A tryptophan sits on a helix in the middle of this binding site, with arginines and aspartates scattered across the helices, loops and strands around it. The target is an AraC family transcriptional regulator from Pseudomonadota, and the binder is a nanobody. All structures and binding effects here come from computation rather than measurement.

The target: MSDTAAWIDLHDDDTGPLVVGRAGTQVNHDTAPHSHRRGQLIGCRRGVLSVGADTGHWVIPARHAIWLPPGRPHSSRMHGPFTGWSLYVAGPACQSLPDSPCTVAVSPLLWEAALRCAERANALPDPVQDRLAGVILDELRSMVPRPLGLPMPSDARLLRIARGLLADPARRQSLQAWAGWAALSPRTLSRRFVAETSLSFTAWTQRVRLLRSLEWLADGQSVTQVALDLGYDSVSAFIALFKRELGRTPAAYFGRQAPADRRMPSKLT

The starting nanobody: QVQLVESGGGLVQVGGSLRLSCVVSGSVGRIDAIGWYRQAPGKRREMVADIILGDDLNYAGSVKGRFTISRDNAKKTSYLQMNNVKPEDTGVYYCRLNSRGIYWGQGTQVTVSS

This is the structural model for those sequences.
Amino acid sequence: MSDTAAWIDLHDDDTGPLVVGRAGTQVNHDTAPHSHRRGQLIGCRRGVLSVGADTGHWVIPARHAIWLPPGRPHSSRMHGPFTGWSLYVAGPACQSLPDSPCTVAVSPLLWEAALRCAERANALPDPVQDRLAGVILDELRSMVPRPLGLPMPSDARLLRIARGLLADPARRQSLQAWAGWAALSPRTLSRRFVAETSLSFTAWTQRVRLLRSLEWLADGQSVTQVALDLGYDSVSAFIALFKRELGRTPAAYFGRQAPADRRMPSKLT
Amino acid sequence: QVQLVESGGGLVQVGGSLRLSCVVSGSVGRIDAIGWYRQAPGKRREMVADIILGDDLNYAGSVKGRFTISRDNAKKTSYLQMNNVKPEDTGVYYCRLNSRGIYWGQGTQVTVSS
Repeated sequence: MSDTAAWIDLHDDDTGPLVVGRAGTQVNHDTAPHSHRRGQLIGCRRGVLSVGADTGHWVIPARHAIWLPPGRPHSSRMHGPFTGWSLYVAGPACQSLPDSPCTVAVSPLLWEAALRCAERANALPDPVQDRLAGVILDELRSMVPRPLGLPMPSDARLLRIARGLLADPARRQSLQAWAGWAALSPRTLSRRFVAETSLSFTAWTQRVRLLRSLEWLADGQSVTQVALDLGYDSVSAFIALFKRELGRTPAAYFGRQAPADRRMPSKLT
Repeated sequence: QVQLVESGGGLVQVGGSLRLSCVVSGSVGRIDAIGWYRQAPGKRREMVADIILGDDLNYAGSVKGRFTISRDNAKKTSYLQMNNVKPEDTGVYYCRLNSRGIYWGQGTQVTVSS
């Protein structure tokens, strides 16, 4: 994603093409909290993107995208050199799309359609652009959300614990200590956390560690250091969990991911 | 390279005060948390105070009401004001930063004498 003045024009106008976009490579770019009229789909080819909002934290690794509904405040952080694209969907076209953020896997069809969309000029609507937008929207409607999001609780005491864990995922405290820190009983903490996030406190904490691992590995931290900083008992335990959840070891995931050595396909222009 | 340099440690009498400083240098992006940890002899390193997501201040129960954490974003500096210190506050105090990973300073010794 580029941090240029051009991005303001792309996402604040509902009167142009149904879908507009850009593609490119960025390094360690962050965006401050903001919102815009168009819905946004951000796809990742290489690197990792983190997106934050009041209701959640999402991590977008290679071959995934995040859907951000219109008007939802969000911020982002790119980890490592990020290669991907962003699509901006006009508000009327978003009616059938999810009303909350979600991470999805990007099909080959969606990927190629998005690249073609990003390569066309952001000109006045035309039939070719509309048909391409139709394909993109159809793919978005049929995609299944992936568990690469971290729901944040709304209760202030739970949110304080959640923010603390997100900021220091290796903090060695028992459930009882966390509950005491936030002035809650352990039973209340455990029960309310499930009710508000649909995850047990243990499962939620493990997901924080997994998502942080994606971010910090993409930022260039070593596998050993990431495992230690996340509080895993051993590097082997971390690698096993990472492989179970993401299908590959950390080294394979970031070292030789599908054409990590290649630029974005130019033949899609 | 991100580096954290602590200063302000030393010897202090029971009931006295001490101010620790941590200067963050190098290319660091958005800071998720900055704070202070300590390690007493024979004990594990423990959180003392931190600042999360800008201005959410957190303190260990054993220091609440006695210690105050603050920061100066322009100087990239975090401060720990230690008042009414007790013998159990003796230890090595570490600055800790979470920004695209976890960074630690080398520590500064605080010794509370009776």

Residues are numbered sequentially along each chain, not by an antibody scheme. Each trial alters the working design, meaning the best one so far.

## Trial 1: R96T

The binder's R96, in CDR3, lies against the target's D168 and forms a salt bridge with it. If we introduce R96T, should we expect the binder to improve?

No, expect a steep decline, with no reliable pose. Threonine is short and neutral, so it probably cannot replace arginine's hold on this loop aspartate.

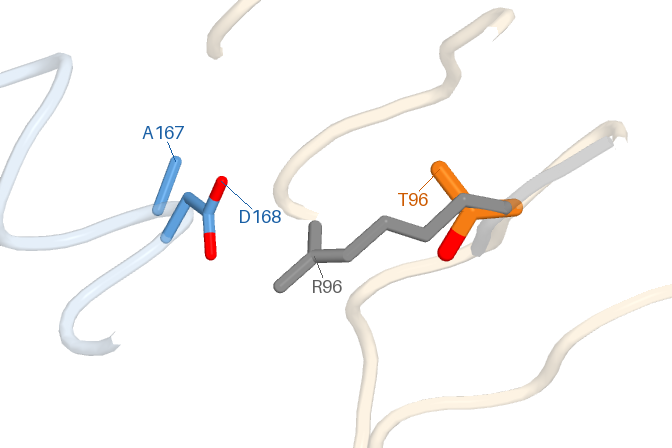
R96T overlaid on the earlier pose near the target's A167 and D168, with the old side chain gray, the new one orange and target residues blue. Here and below, any dashes link polar atoms that lie close in one sampled model; a bond that most other predictions lack is treated as absent in the text.

## Trial 2: R100S

R100, also in CDR3, forms salt bridges with the target's D30 and D219, hydrogen bonds to Q221 and the M78 backbone, and rests against N28 and R77. Does R100S weaken binding?

Yes, the prediction is far worse, and the complex cannot be placed with confidence. Serine likely lacks both the reach and the charge to link the target's strands to a helix.

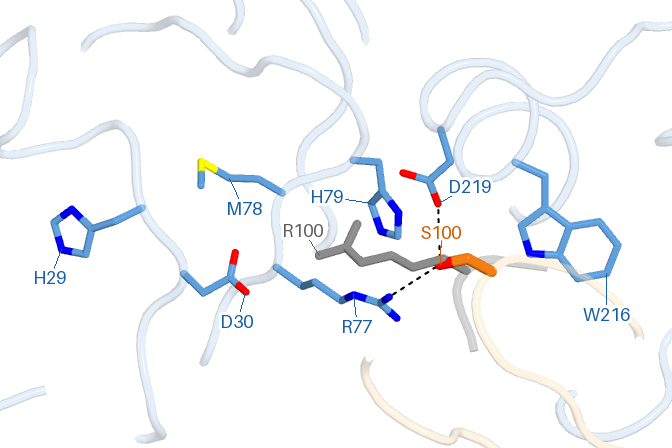
R100S with the target's D30, R77, M78 and D219.

## Trial 3: R30G/G101D

In CDR1, the binder's R30 leans on the target's R77 despite their like charges, and makes a backbone hydrogen bond to it. G101, in CDR3, grazes the target's W216 and Q221. Following R30G/G101D, how does the binder compare with the working design?

It is predicted to bind much worse, without a dependable pose. Glycine may loosen CDR1, or aspartate may crowd CDR3; the pair does not tell us which.

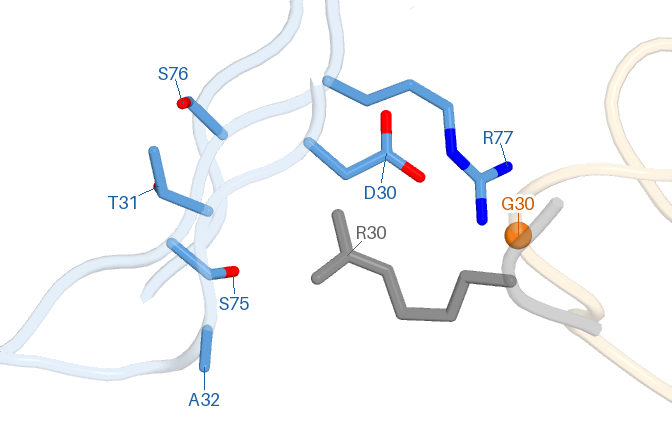
R30G overlaid on the earlier pose near the target's D30 and R77.

## Trial 4: R30Y/I102A

The binder's R30 still faces the target's R77, while I102 in CDR3 packs against W216 and D229. Would R30Y/I102A tighten or loosen the grip?

Tighten it, by prediction, and this becomes the working design. Y30 and A102 keep the same packing partners. The binder also gains hydrogen bonds from N98 to D168 and from the S99 backbone to W216, and its A33 meets A167. Tyrosine may relieve repulsion with R77 and alanine may let CDR3 settle closer, but neither can be credited alone.

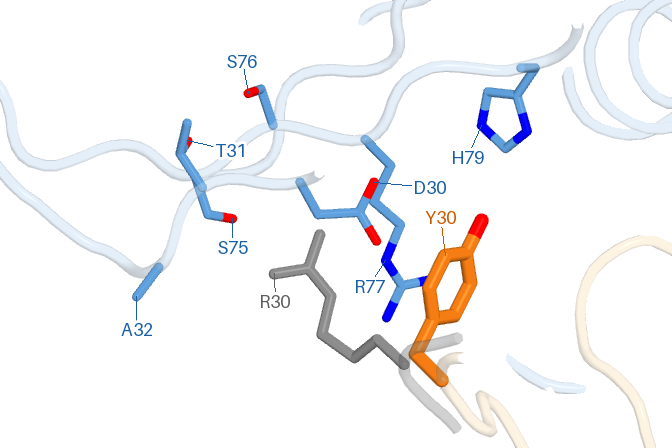
R30Y beside the target's D30, R77 and H79.

## Trial 5: D32E/R96Y

The binder's D32, in CDR1, now forms salt bridges with the target's R77 and R212 and touches A167. R96 pairs with D168 and hydrogen bonds to the D229 backbone. For binding, is D32E/R96Y one to keep or toss?

Toss it: predicted binding falls sharply, and no trustworthy pose emerges. Losing R96's charge could be enough, as R96T suggests, so we learn little about glutamate at 32.

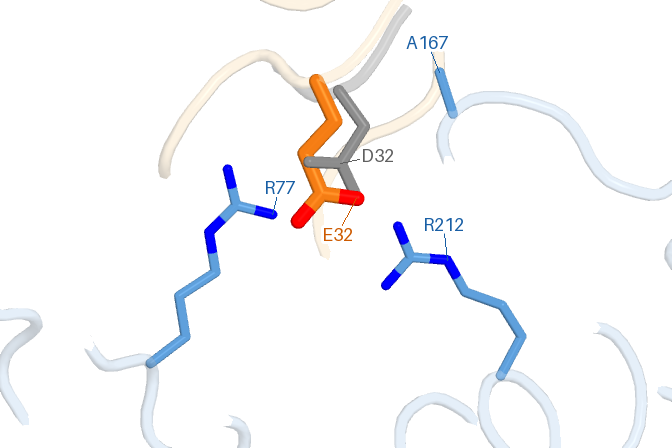
D32E overlaid on the earlier pose among the target's R77, A167 and R212.

## Trial 6: Y30R/D32R

The binder's Y30 rests on the target's R77, and D32 bridges R77 and R212. How should Y30R/D32R rank against the working design?

Far below it in predicted binding, with the pose uncertain. The starting design accommodates R30, so suspicion falls mainly on D32R, which would put a positive charge between two target arginines.

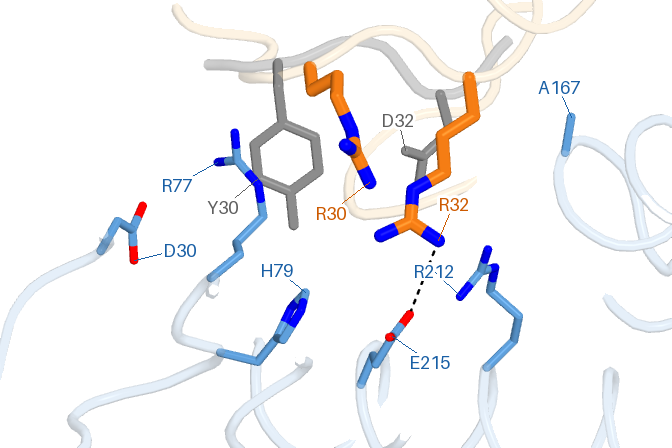
Y30R/D32R with the target's D30, R77, A167 and R212.

## Trial 7: N58M

The binder's N58, in CDR2, hydrogen bonds to the target's R160 and touches W181. If we introduce N58M, should we expect an improvement?

Yes, better binding is expected, and M58 joins the working design. It packs against the target's R171, W178 and W181, while the binder's D56 and the L57 backbone also engage W181. A flexible, nonpolar side chain seems to suit these tryptophans well enough to outweigh the lost hydrogen bond.

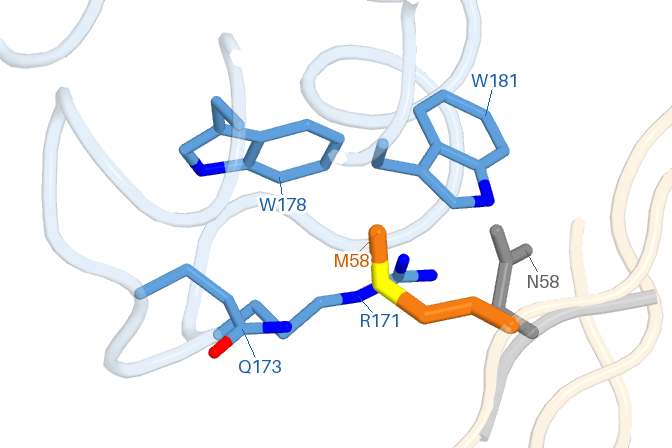
N58M, with the old binder overlaid on the new pose, beside the target's R171, W178 and W181.

## Trial 8: G101A

The binder's G101 only brushes the target's W216 and Q221. Does G101A weaken binding?

Yes, in the prediction it does, so glycine stays. A101 touches Q221, but the neighbouring R100 loses its backbone hydrogen bond to that residue, and CDR2's contacts shift. Even a methyl group may disturb this part of the loop, which would also fit the earlier result with G101D.

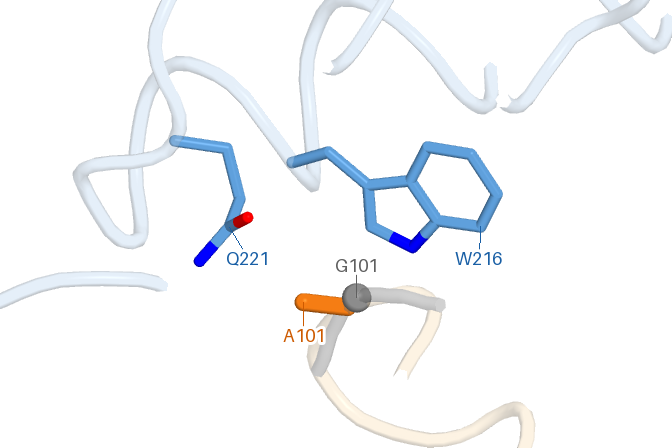
G101A next to the target's W216 and Q221.

## Trial 9: Y30K/L53F

The binder's Y30 lies on the target's R77, and L53 in CDR2 has by now no consistent contact. Following Y30K/L53F, how does the binder compare with the working design?

It is predicted to bind better, and both substitutions carry forward. K30 barely reaches the target's D30 and R77, whereas F53 packs against R163, L166 and A167. Nearby, the binder's D55 gains a salt bridge with R163. The contacts point to the ring covering this helix, though the trial does not separate the two changes.

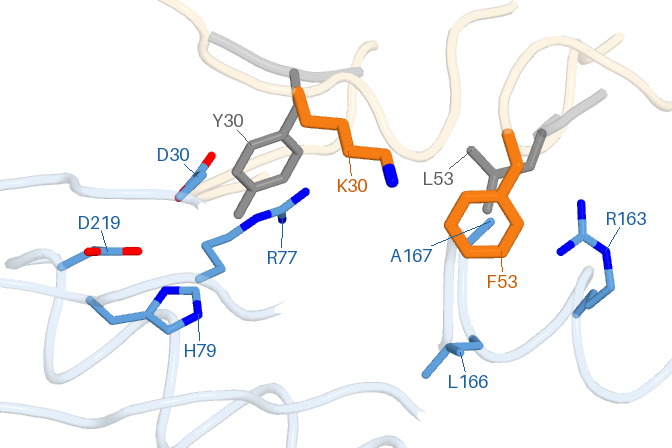
Y30K/L53F with the target's D30, R77, R163, L166 and A167.

## Trial 10: N98Y

The binder's N98, in CDR3, hydrogen bonds to the target's D168 and the A167 backbone, and packs against D168 and W216. Would N98Y tighten or loosen the grip?

Loosen it considerably, as modelled. Y98 touches A167, R212 and W216 and hydrogen bonds to R212, but both original hydrogen bonds vanish. So do the binder's D55 salt bridge and R96's bond to D229. The ring is probably too bulky here, unsettling contacts well beyond its own.

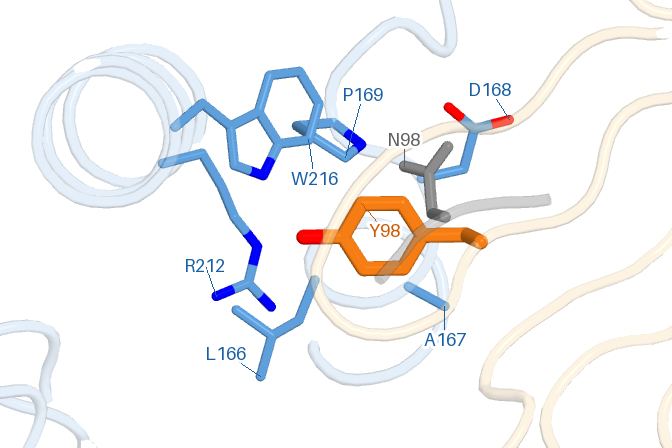
N98Y among the target's A167, D168, R212 and W216.

## Trial 11: N98H

The binder's N98 remains in place, bonded to the target's A167 and D168. Should we keep or toss N98H?

Toss it, since computed binding is much worse. H98 makes only glancing contact with L166, A167, R212 and W216, and the binder's D32 loses its salt bridge with R77. Histidine can form hydrogen bonds, but apparently not with the geometry that asparagine achieves here.

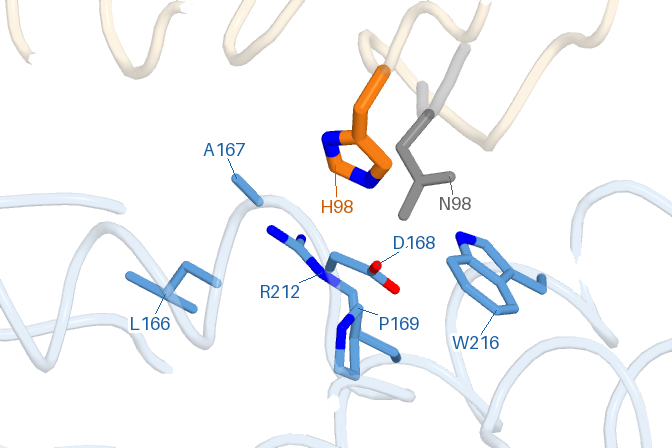
N98H among the target's L166, A167, D168, R212 and W216.

## Trial 12: I52V/N98R

The binder's I52, in CDR2, packs against the target's G164, R171 and W181, while N98 holds A167 and D168. Where should I52V/N98R rank against the working design?

Far below it, by prediction, with no convincing pose. Another large residue at 98 is the likely cause, although trimming I52 may contribute.

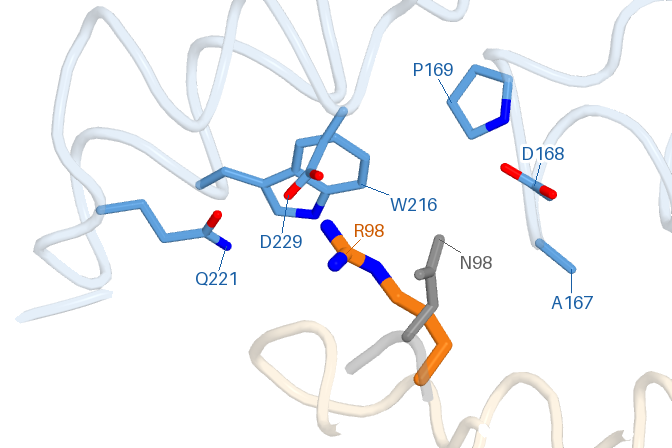
N98R near the target's A167, D168, W216 and D229.

## Trial 13: D32G

The binder's D32 pairs with the target's R77 and R212 and rests on A167. If we introduce D32G, should we expect the binder to improve?

No, expect a large decline and no settled pose. This substitution isolates position 32, and suggests that an acid between the two arginines anchors CDR1, though glycine's flexibility could add to the loss.

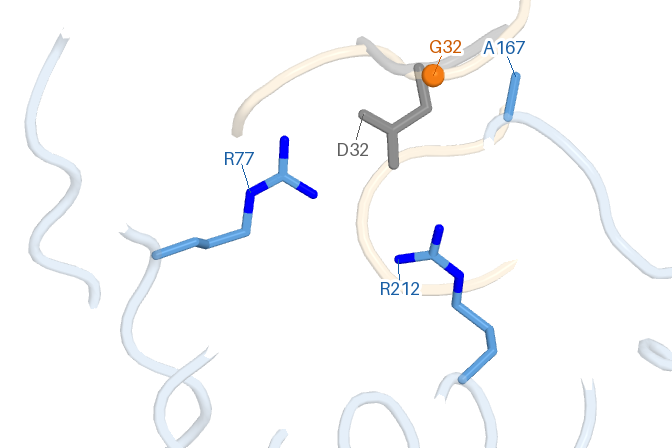
D32G overlaid on the earlier pose among the target's R77, A167 and R212.

## Trial 14: F53L

The binder's F53 covers the target's R163, L166 and A167. Does F53L weaken binding?

Yes, predicted binding drops, so F53 stays. Leucine reaches only R163, and the binder's D55 loses its salt bridge to that residue. With K30 unchanged, this supports the idea that the broader ring contributes in its own right.

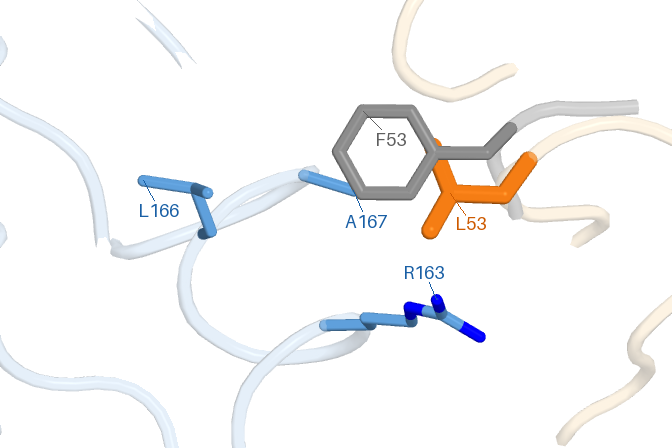
F53L against the target's R163, L166 and A167.

## What the target wants

The best design comes from trial 9 and differs from the start by R30K/L53F/N58M/I102A. It has a confidently modelled interface and is predicted to bind far better than the starting nanobody.

Its sequence: QVQLVESGGGLVQVGGSLRLSCVVSGSVGKIDAIGWYRQAPGKRREMVADIIFGDDLMYAGSVKGRFTISRDNAKKTSYLQMNNVKPEDTGVYYCRLNSRGAYWGQGTQVTVSS

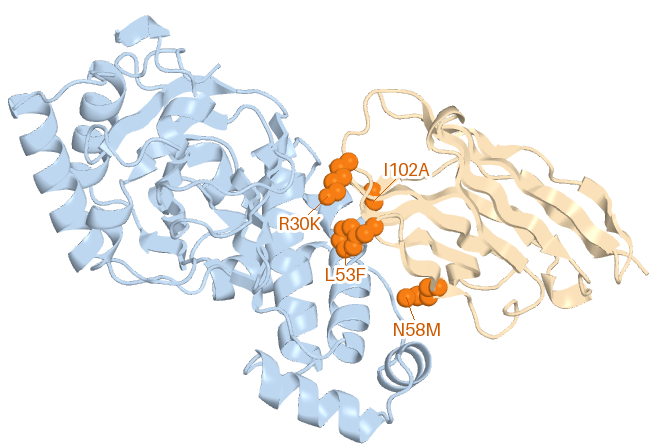
The final complex, with the target pale blue, the binder pale orange and side chains that differ from the start as orange spheres.

The predictions favor a core of matched charges: the binder's D32 between the target's R77 and R212, R96 against D168, and R100 reaching D30 and D219. They also favor a compact asparagine at binder position 98, hydrogen bonded to A167 and D168, and glycine at 101.

In CDR2, they favor nonpolar coverage, with phenylalanine at 53 on the target's R163 to A167 stretch and methionine at 58 against W178 and W181. Binder positions 30 and 102 appear more permissive, though neither is tested alone.

The changes to avoid, on these predictions, are removing or reversing the core charges and adding bulk at 98 or 101. A new contact there does not appear to repay the hydrogen bonds it displaces.